Target, a hemerythrin-like iron-binding protein from Magnetospirillum magnetotacticum: MIDEQHRRLFALAGRLTLDASANDKDEAGGEAVLADLLDYTHSHFRDEEEFMRLIQYPGLRVHQQAHASIFAGVDQLLARMRTVDRQIMRREIGYFISEWLVRHVLHDDLQYTRYIRDQVMP

Starting design, a 72-residue minibinder: SKVSPELYARLIKNVLEFAEALEAFDIVVTSDDGDSEESRRLYKRALERFEEALEKLSETLNELKEEIKKNQ

Predicted complex (target, then binder):
């Protein structure tokens, strides 16, 4: 079953895709960017957590908390889209990418890869 | 050891390339509002790069999962 957070993400992604098609033939809007990010986070985080569970990564719970914080950030971006103009929204999405997603990949994701380094054949 | 050196090296490469693709995507989003034809092309290319990096990472994770299951 899809949880409530995922239902909200799917519903918004559908609205963003529909609105972009109906109102603006230029496809580089901030709404389209957020929909693309939602697709990425849905699949990638699930794959990572499954892998971390399989290898019994001791940091799994902390890593899941990092993923939950990213989803909470997406929820806050979605809430603000109705109250800020497009240029402000694009800057907030850029900040989210740089301070949350990039930092997560370069810090948290590389940590679990370093954990399995000790399991590589010499 | 349960993990081949080749798969491990590929995982590291894929994670780093994914971070680079995400940074390139961020630059395009923040440096232009998307109104020009050139900006739209740059956005589409950055999105394609981002999606390609994600696909490679997903494939590597799946291969690692299968290798680990076989060695258990």
């Amino acid at each position: 079953m899809i949880d409530e957070q995922h239902r909200r993400l799917f519903a918004l992604a559908g609205r963003l895709t529909l609105d972009a098609s109906a109102n603006d033939k230029d496809e580089a809007g901030g709404e389209a960017v957020l929909a693309d990010l939602l697709d990425y986070t849905h699949s990638h985080f699930r794959d990572e957590e499954e892998f971390m569970r399989l290898i019994q990564y001791p940091g799994l719970r902390v890593h899941q908390q990092a993923h939950a914080s990213i989803f909470a950030g997406v929820d806050q971006l979605l809430a603000r889209m109705r109250t800020v103009d497009r240029q402000i929204m694009r800057r907030e999405i850029g900040y989210f990418i740089s301070e949350w997603l990039v930092r997560h990949v370069l810090h948290d994701d590389l940590q679990y890869t370093r954990y399995i380094r000790d399991q590589v054949m010499p | 050891s349960k993990v081949s050196p080749e798969l491990y090296a590929r995982l590291i490469k894929n994670v780093l390339e994914f971070a680079e693709a995400l940074e390139a995507f961020d630059i395009v989003v923040t440096s232009d509002d998307g109104d020009s034809e050139e900006s739209r092309r740059l956005y589409k290319r950055a999105l394609e790069r981002f999606e390609e990096a994600l696909e490679k990472l997903s494939e590597t994770l799946n291969e690692l999962k299968e290798e680990i299951k076989k060695n258990q």

The site was a largely helical surface. The binder's first helix followed target residues from Ile93 to Val120, its second covered target Tyr40, His44 and Phe51, and its N-terminal loop formed backbone hydrogen bonds with target Gln119 and Met121. All structures and outcomes here reflect computational predictions, not laboratory measurements.

The first mutant, leucine 47 to aspartate with leucine 54 to phenylalanine, was predicted to bind far more weakly than the starting design. In the second helix, Leu54 had rested against target Tyr40 and His44, while Leu47 grazed target Asp36. No reliable pose emerged, but crowding and charge repulsion were plausible causes.

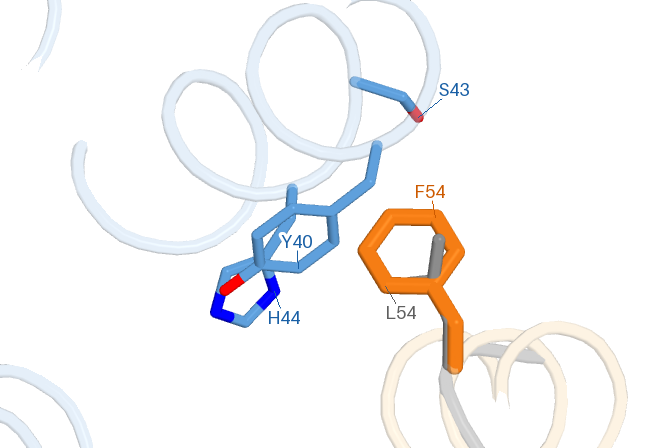
Leucine 54 to phenylalanine on the earlier pose, with the old side chain gray, the new orange, and target Tyr40, Ser43 and His44 blue. In every panel, a dashed line is a polar contact in that particular model; a bond that most other predictions lack is treated as absent in the text.

Changing valine 3 to phenylalanine and glutamate 23 to isoleucine was predicted to be damaging. Val3 had paired with the target's backbone, and Glu23 had touched target Val102. The mutant could not be placed confidently, leaving the cause unresolved.

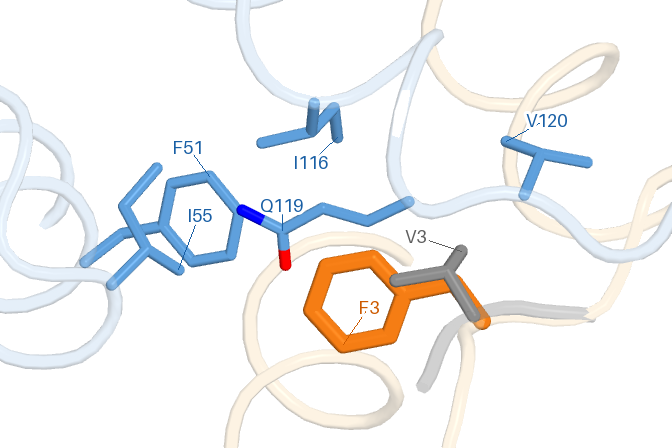
Valine 3 to phenylalanine on the earlier pose, near target Gln119 and Val120.

With tyrosine 8 to asparagine, leucine 16 to phenylalanine, aspartate 33 to tyrosine and lysine 65 to serine, predicted binding was weaker. Asn8 kept the hydrogen bond to target Thr113's backbone but covered less surface, and Ser65 lost the salt bridge to target Glu50. Binder Val3 also lost its backbone pairing. These losses probably outweighed Phe16's added contact with target Leu106.

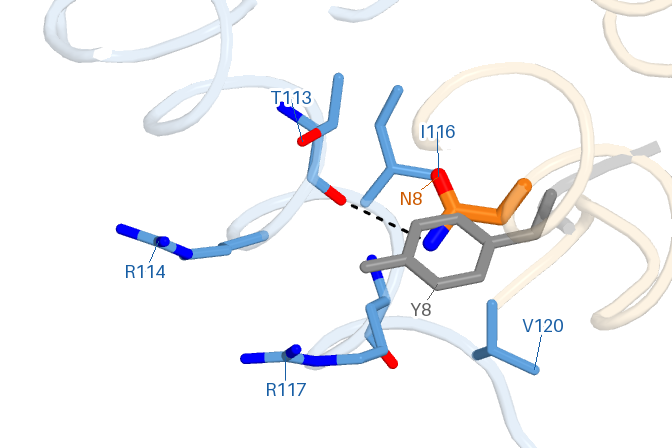
Tyrosine 8 to asparagine, beside target Thr113, Ile116 and Arg117.

A mutant carrying serine 4 to tyrosine and leucine 61 to valine was predicted to bind more weakly. Ser4 had only brushed target Val120, whereas Leu61 lay against target Phe51. The new pose was uncertain, but valine, shorter and less suited to helices, may have filled that space poorly.

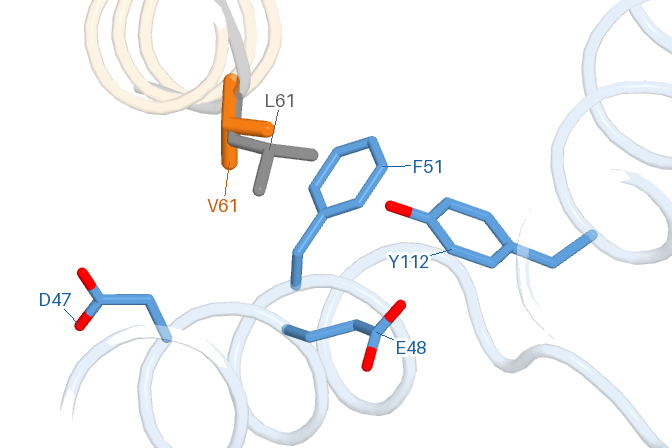
Leucine 61 to valine, near target Glu48 and Phe51.

Lysine 2 to leucine with tyrosine 8 to phenylalanine weakened predicted binding. Lys2 had bonded to target Gln119 through its backbone, and Tyr8 to the backbone of target Thr113. Losing the tyrosine hydroxyl may have mattered, although no dependable pose confirmed this.

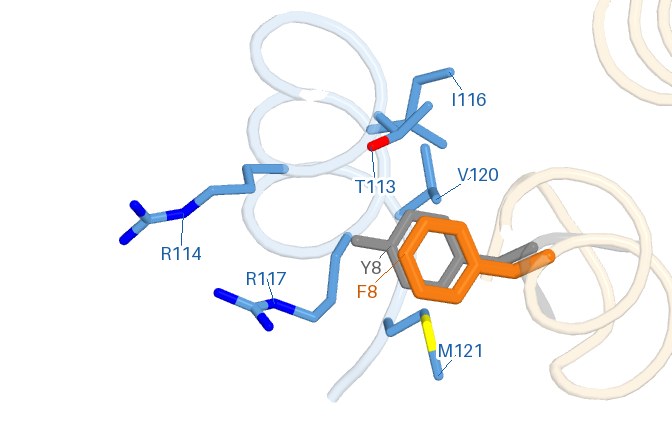
Tyrosine 8 to phenylalanine, beside target Thr113 and Arg117.

Glycine 34 to phenylalanine with leucine 57 to tyrosine was predicted to be advantageous. Tyr57 retained leucine's contact with target His44 and added hydrogen bonds to target Glu48, Asp109 and Tyr112, apparently satisfying a polar cluster that leucine could not. In the connecting loop, Phe34 settled against target Arg90. The binder shifted, and its Val3 lost backbone pairing. This mutant became the working design.

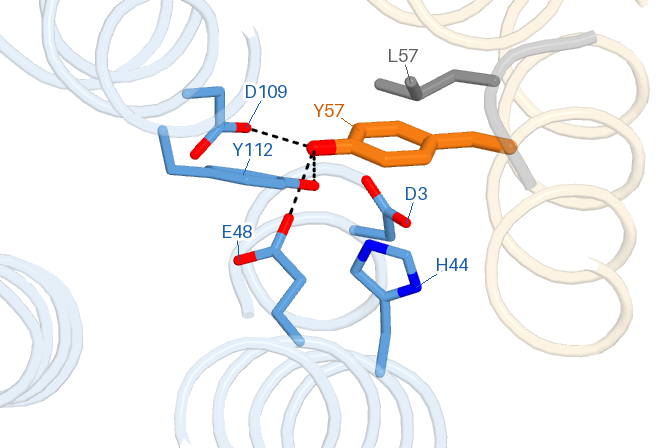
Leucine 57 to tyrosine, among target His44, Glu48, Asp109 and Tyr112.

Together, leucine 11 to phenylalanine, glutamate 51 to isoleucine, leucine 61 to lysine and lysine 65 to glutamate were predicted to be severely damaging. Leu61 had contacted target Phe51, and Lys65 had formed salt bridges with target Asp47 and Glu50. Without a credible pose, a buried lysine and repulsion between acids remained only possible explanations.

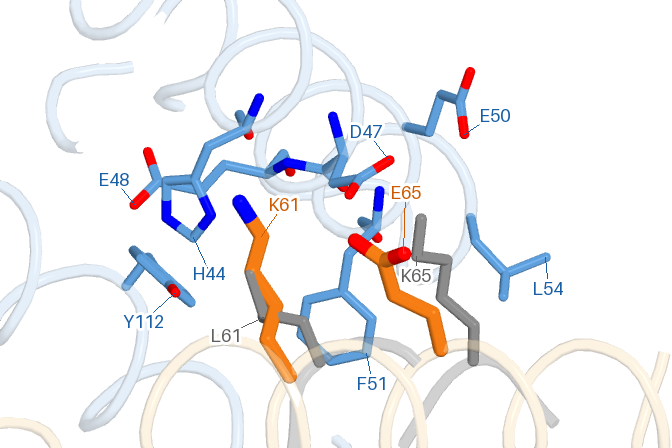
Lysine 65 to glutamate and leucine 61 to lysine on the earlier pose, near target Asp47, Glu50 and Phe51.

Serine 31 to aspartate and tyrosine 43 to methionine were predicted to be tolerated, with essentially no change. Either residue at position 31 merely skimmed target Arg90, and neither at 43 held a steady contact. The mutations were not kept.

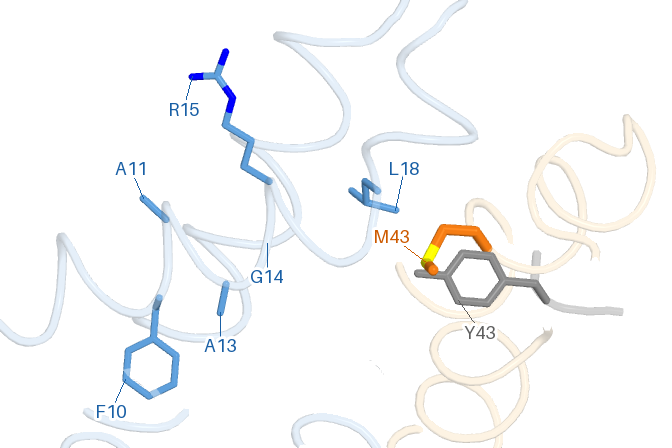
Tyrosine 43 to methionine, near target Phe10, Gly14 and Leu18.

Predicted binding was weaker after valine 29 to isoleucine and tyrosine 57 to leucine. Ile29 gained contacts with target Val33 and Ile93, but Leu57 kept only target His44 and gave up the hydrogen bonds. This again suggested a role for Tyr57, without isolating it.

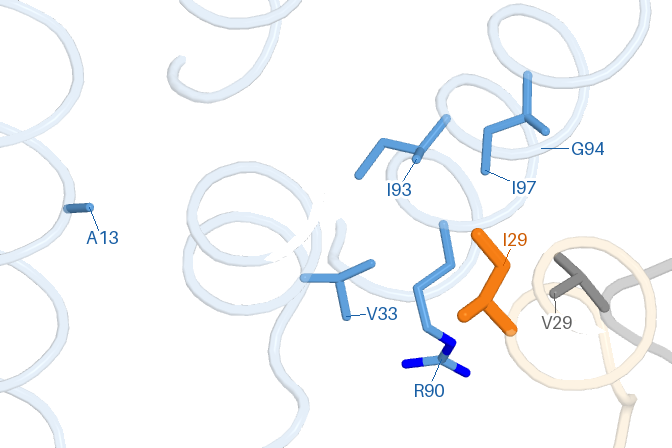
Valine 29 to isoleucine, near target Val33, Arg90 and Ile93.

The mutant combining tyrosine 8 to glutamine, alanine 21 to glutamine, tyrosine 43 to valine and glutamate 51 to aspartate was predicted to bind much more weakly. Of these positions, only 8 had steadily engaged the target. Gln8 preserved the hydrogen bond, but both it and binder Ile12 ceased packing against target Thr113, suggesting that the ring mattered too.

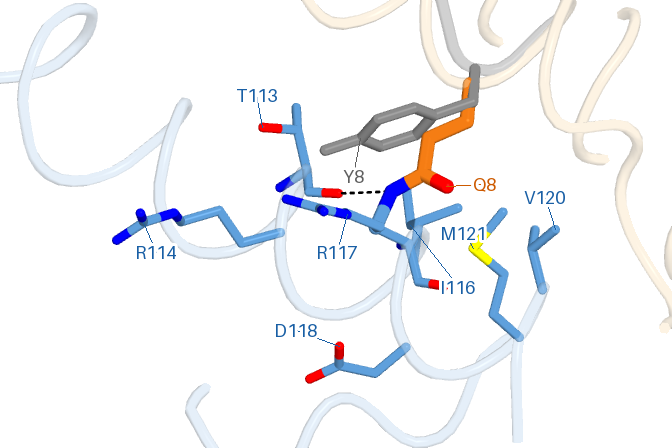
Tyrosine 8 to glutamine, beside target Thr113, Ile116 and Arg117.

With valine 3 to phenylalanine and lysine 69 to arginine, predicted binding was stronger. Phe3 restored backbone pairing with target Gln119 and Met121, and binder Pro5 and Tyr8 regained target Val120, while Arg69 made only glancing contacts. Phe3 had earlier appeared in an unfavorable mutant, so its partner mutation or the surrounding design probably made the difference. Both mutations were retained.

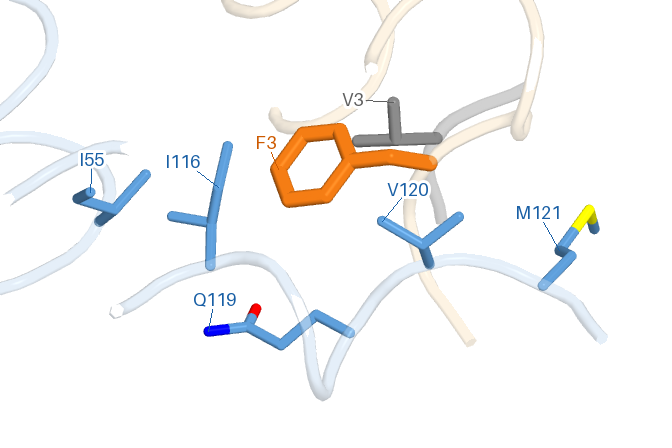
Valine 3 to phenylalanine, beside target Gln119, Val120 and Met121.

Phenylalanine 3 to tyrosine with aspartate 35 to glycine was predicted to be damaging. Tyr3 still touched target Val120 but lost the backbone pairing, and Gly35 forfeited a salt bridge to target Arg86. Binder Tyr57 also lost its bond to target Asp109. Any of these could have contributed.

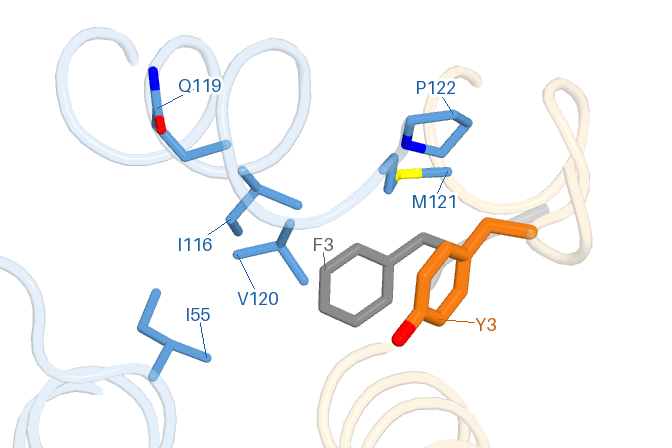
Phenylalanine 3 to tyrosine, beside target Gln119, Val120 and Met121.

Phenylalanine 3 to alanine, valine 15 to proline, phenylalanine 50 to arginine and leucine 64 to tyrosine made predicted binding far weaker. All replaced hydrophobic residues that had met the target, at Val120, Leu110, Leu37 and Phe51 respectively. The binder's placement became uncertain, and proline may have disrupted its first helix.

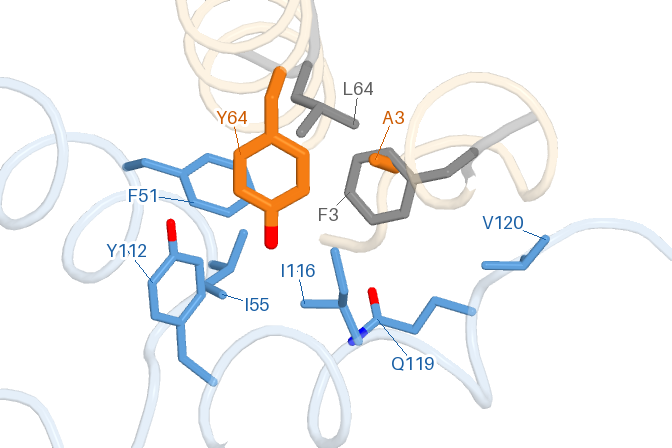
Phenylalanine 3 to alanine and leucine 64 to tyrosine on the earlier pose, near target Phe51 and Val120.

A mutant with glutamate 48 to lysine, glutamate 55 to lysine, lysine 65 to isoleucine and isoleucine 68 to alanine was predicted to bind more tightly. Lys55 newly reached target Tyr40, while Lys48 made no steady contact. Ile65 lay against target Asp47 and Phe51 without the former salt bridge, and Ala68 touched target Phe51 and Leu54. Removing glutamates may also have suited this acidic target helix. All four entered the working design.

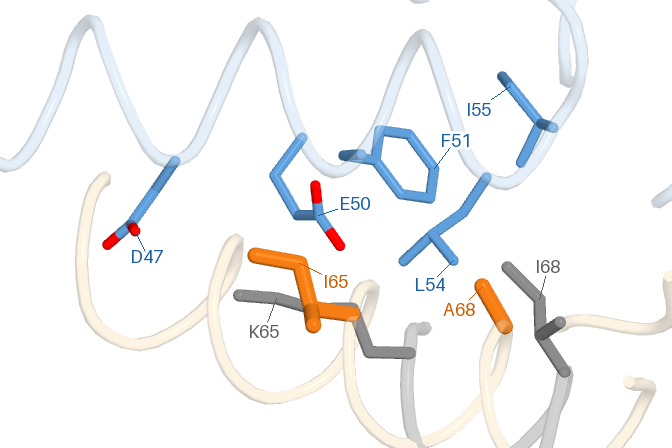
Lysine 65 to isoleucine and isoleucine 68 to alanine, near target Asp47, Phe51 and Leu54.

Leucine 11 to proline with phenylalanine 18 to tryptophan was predicted to be highly damaging. These positions still contacted target Thr113 and Val105 respectively, but the pose moved and binder Phe3 lost its backbone pairing. Helix distortion by proline or the larger ring could have displaced the N-terminus.

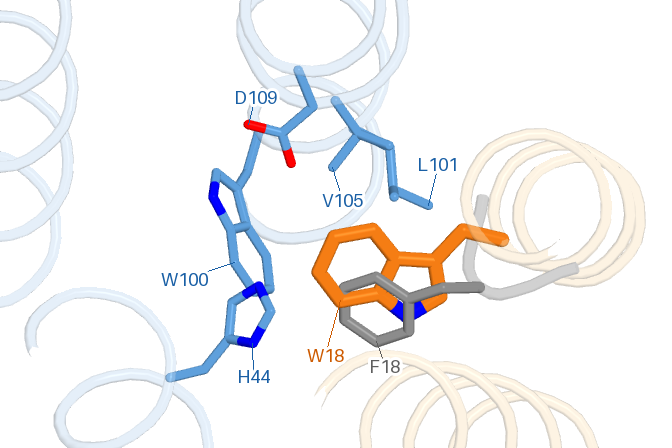
Phenylalanine 18 to tryptophan, near target Leu101 and Val105.

Arginine 40 to lysine with phenylalanine 50 to alanine was predicted to be advantageous, and both were kept. Position 40 exchanged a salt bridge with target Asp19 for contact with the like-charged target Arg90, and Ala50 still touched target Leu37. These contacts did not explain the gain. The binder may have settled better, since its Val29, Phe34 and Tyr43 gained target Gly94, Arg91 and Arg90 respectively.

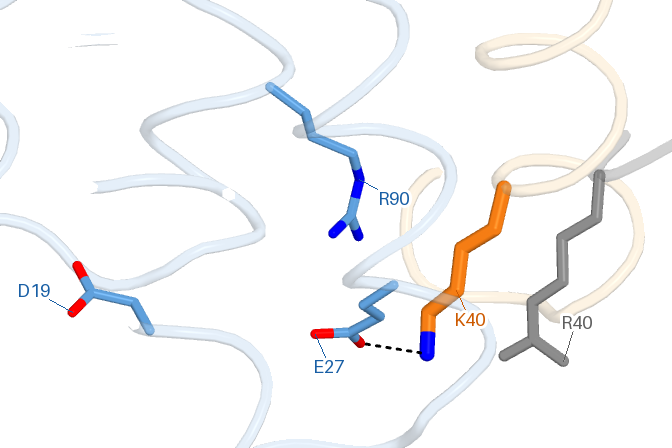
Arginine 40 to lysine, near target Asp19, Glu27 and Arg90.

That mutant was the best overall, with a confidently modelled interface and far stronger predicted binding than the start. It carried Phe3, Phe34, Lys40, Lys48, Ala50, Lys55, Tyr57, Ile65, Ala68 and Arg69.

Final design: SKFSPELYARLIKNVLEFAEALEAFDIVVTSDDFDSEESKRLYKRALKRAEEALKKYSETLNELIEEARKNQ

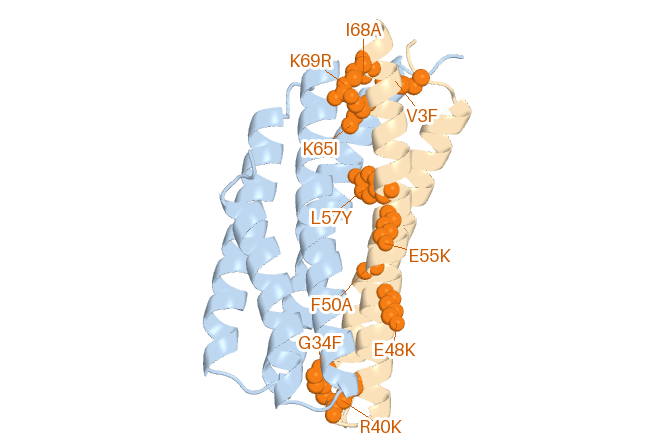
The final complex, with the target pale blue, the binder pale orange and side chains differing from the start as orange spheres.

Although no mutation was tested alone, the predictions favored a consistent set of binder features: tyrosine at 8, offering both a ring and a hydrogen bond to target Thr113; tyrosine at 57, reaching target Glu48, Asp109 and Tyr112; and an N-terminus paired with the target's backbone, with phenylalanine at 3 in a suitable context. They also favored phenylalanine at 34 against target Arg90, leucine at 54 against target Tyr40, and aliphatic residues at 61, 64, 65 and 68 around target Phe51, while alanine sufficed at 50. They disfavored mutants that put proline in the first helix, replaced Tyr8 or Tyr57, shortened or charged Leu61, or placed acids at binder positions 47 or 65, near the target's own.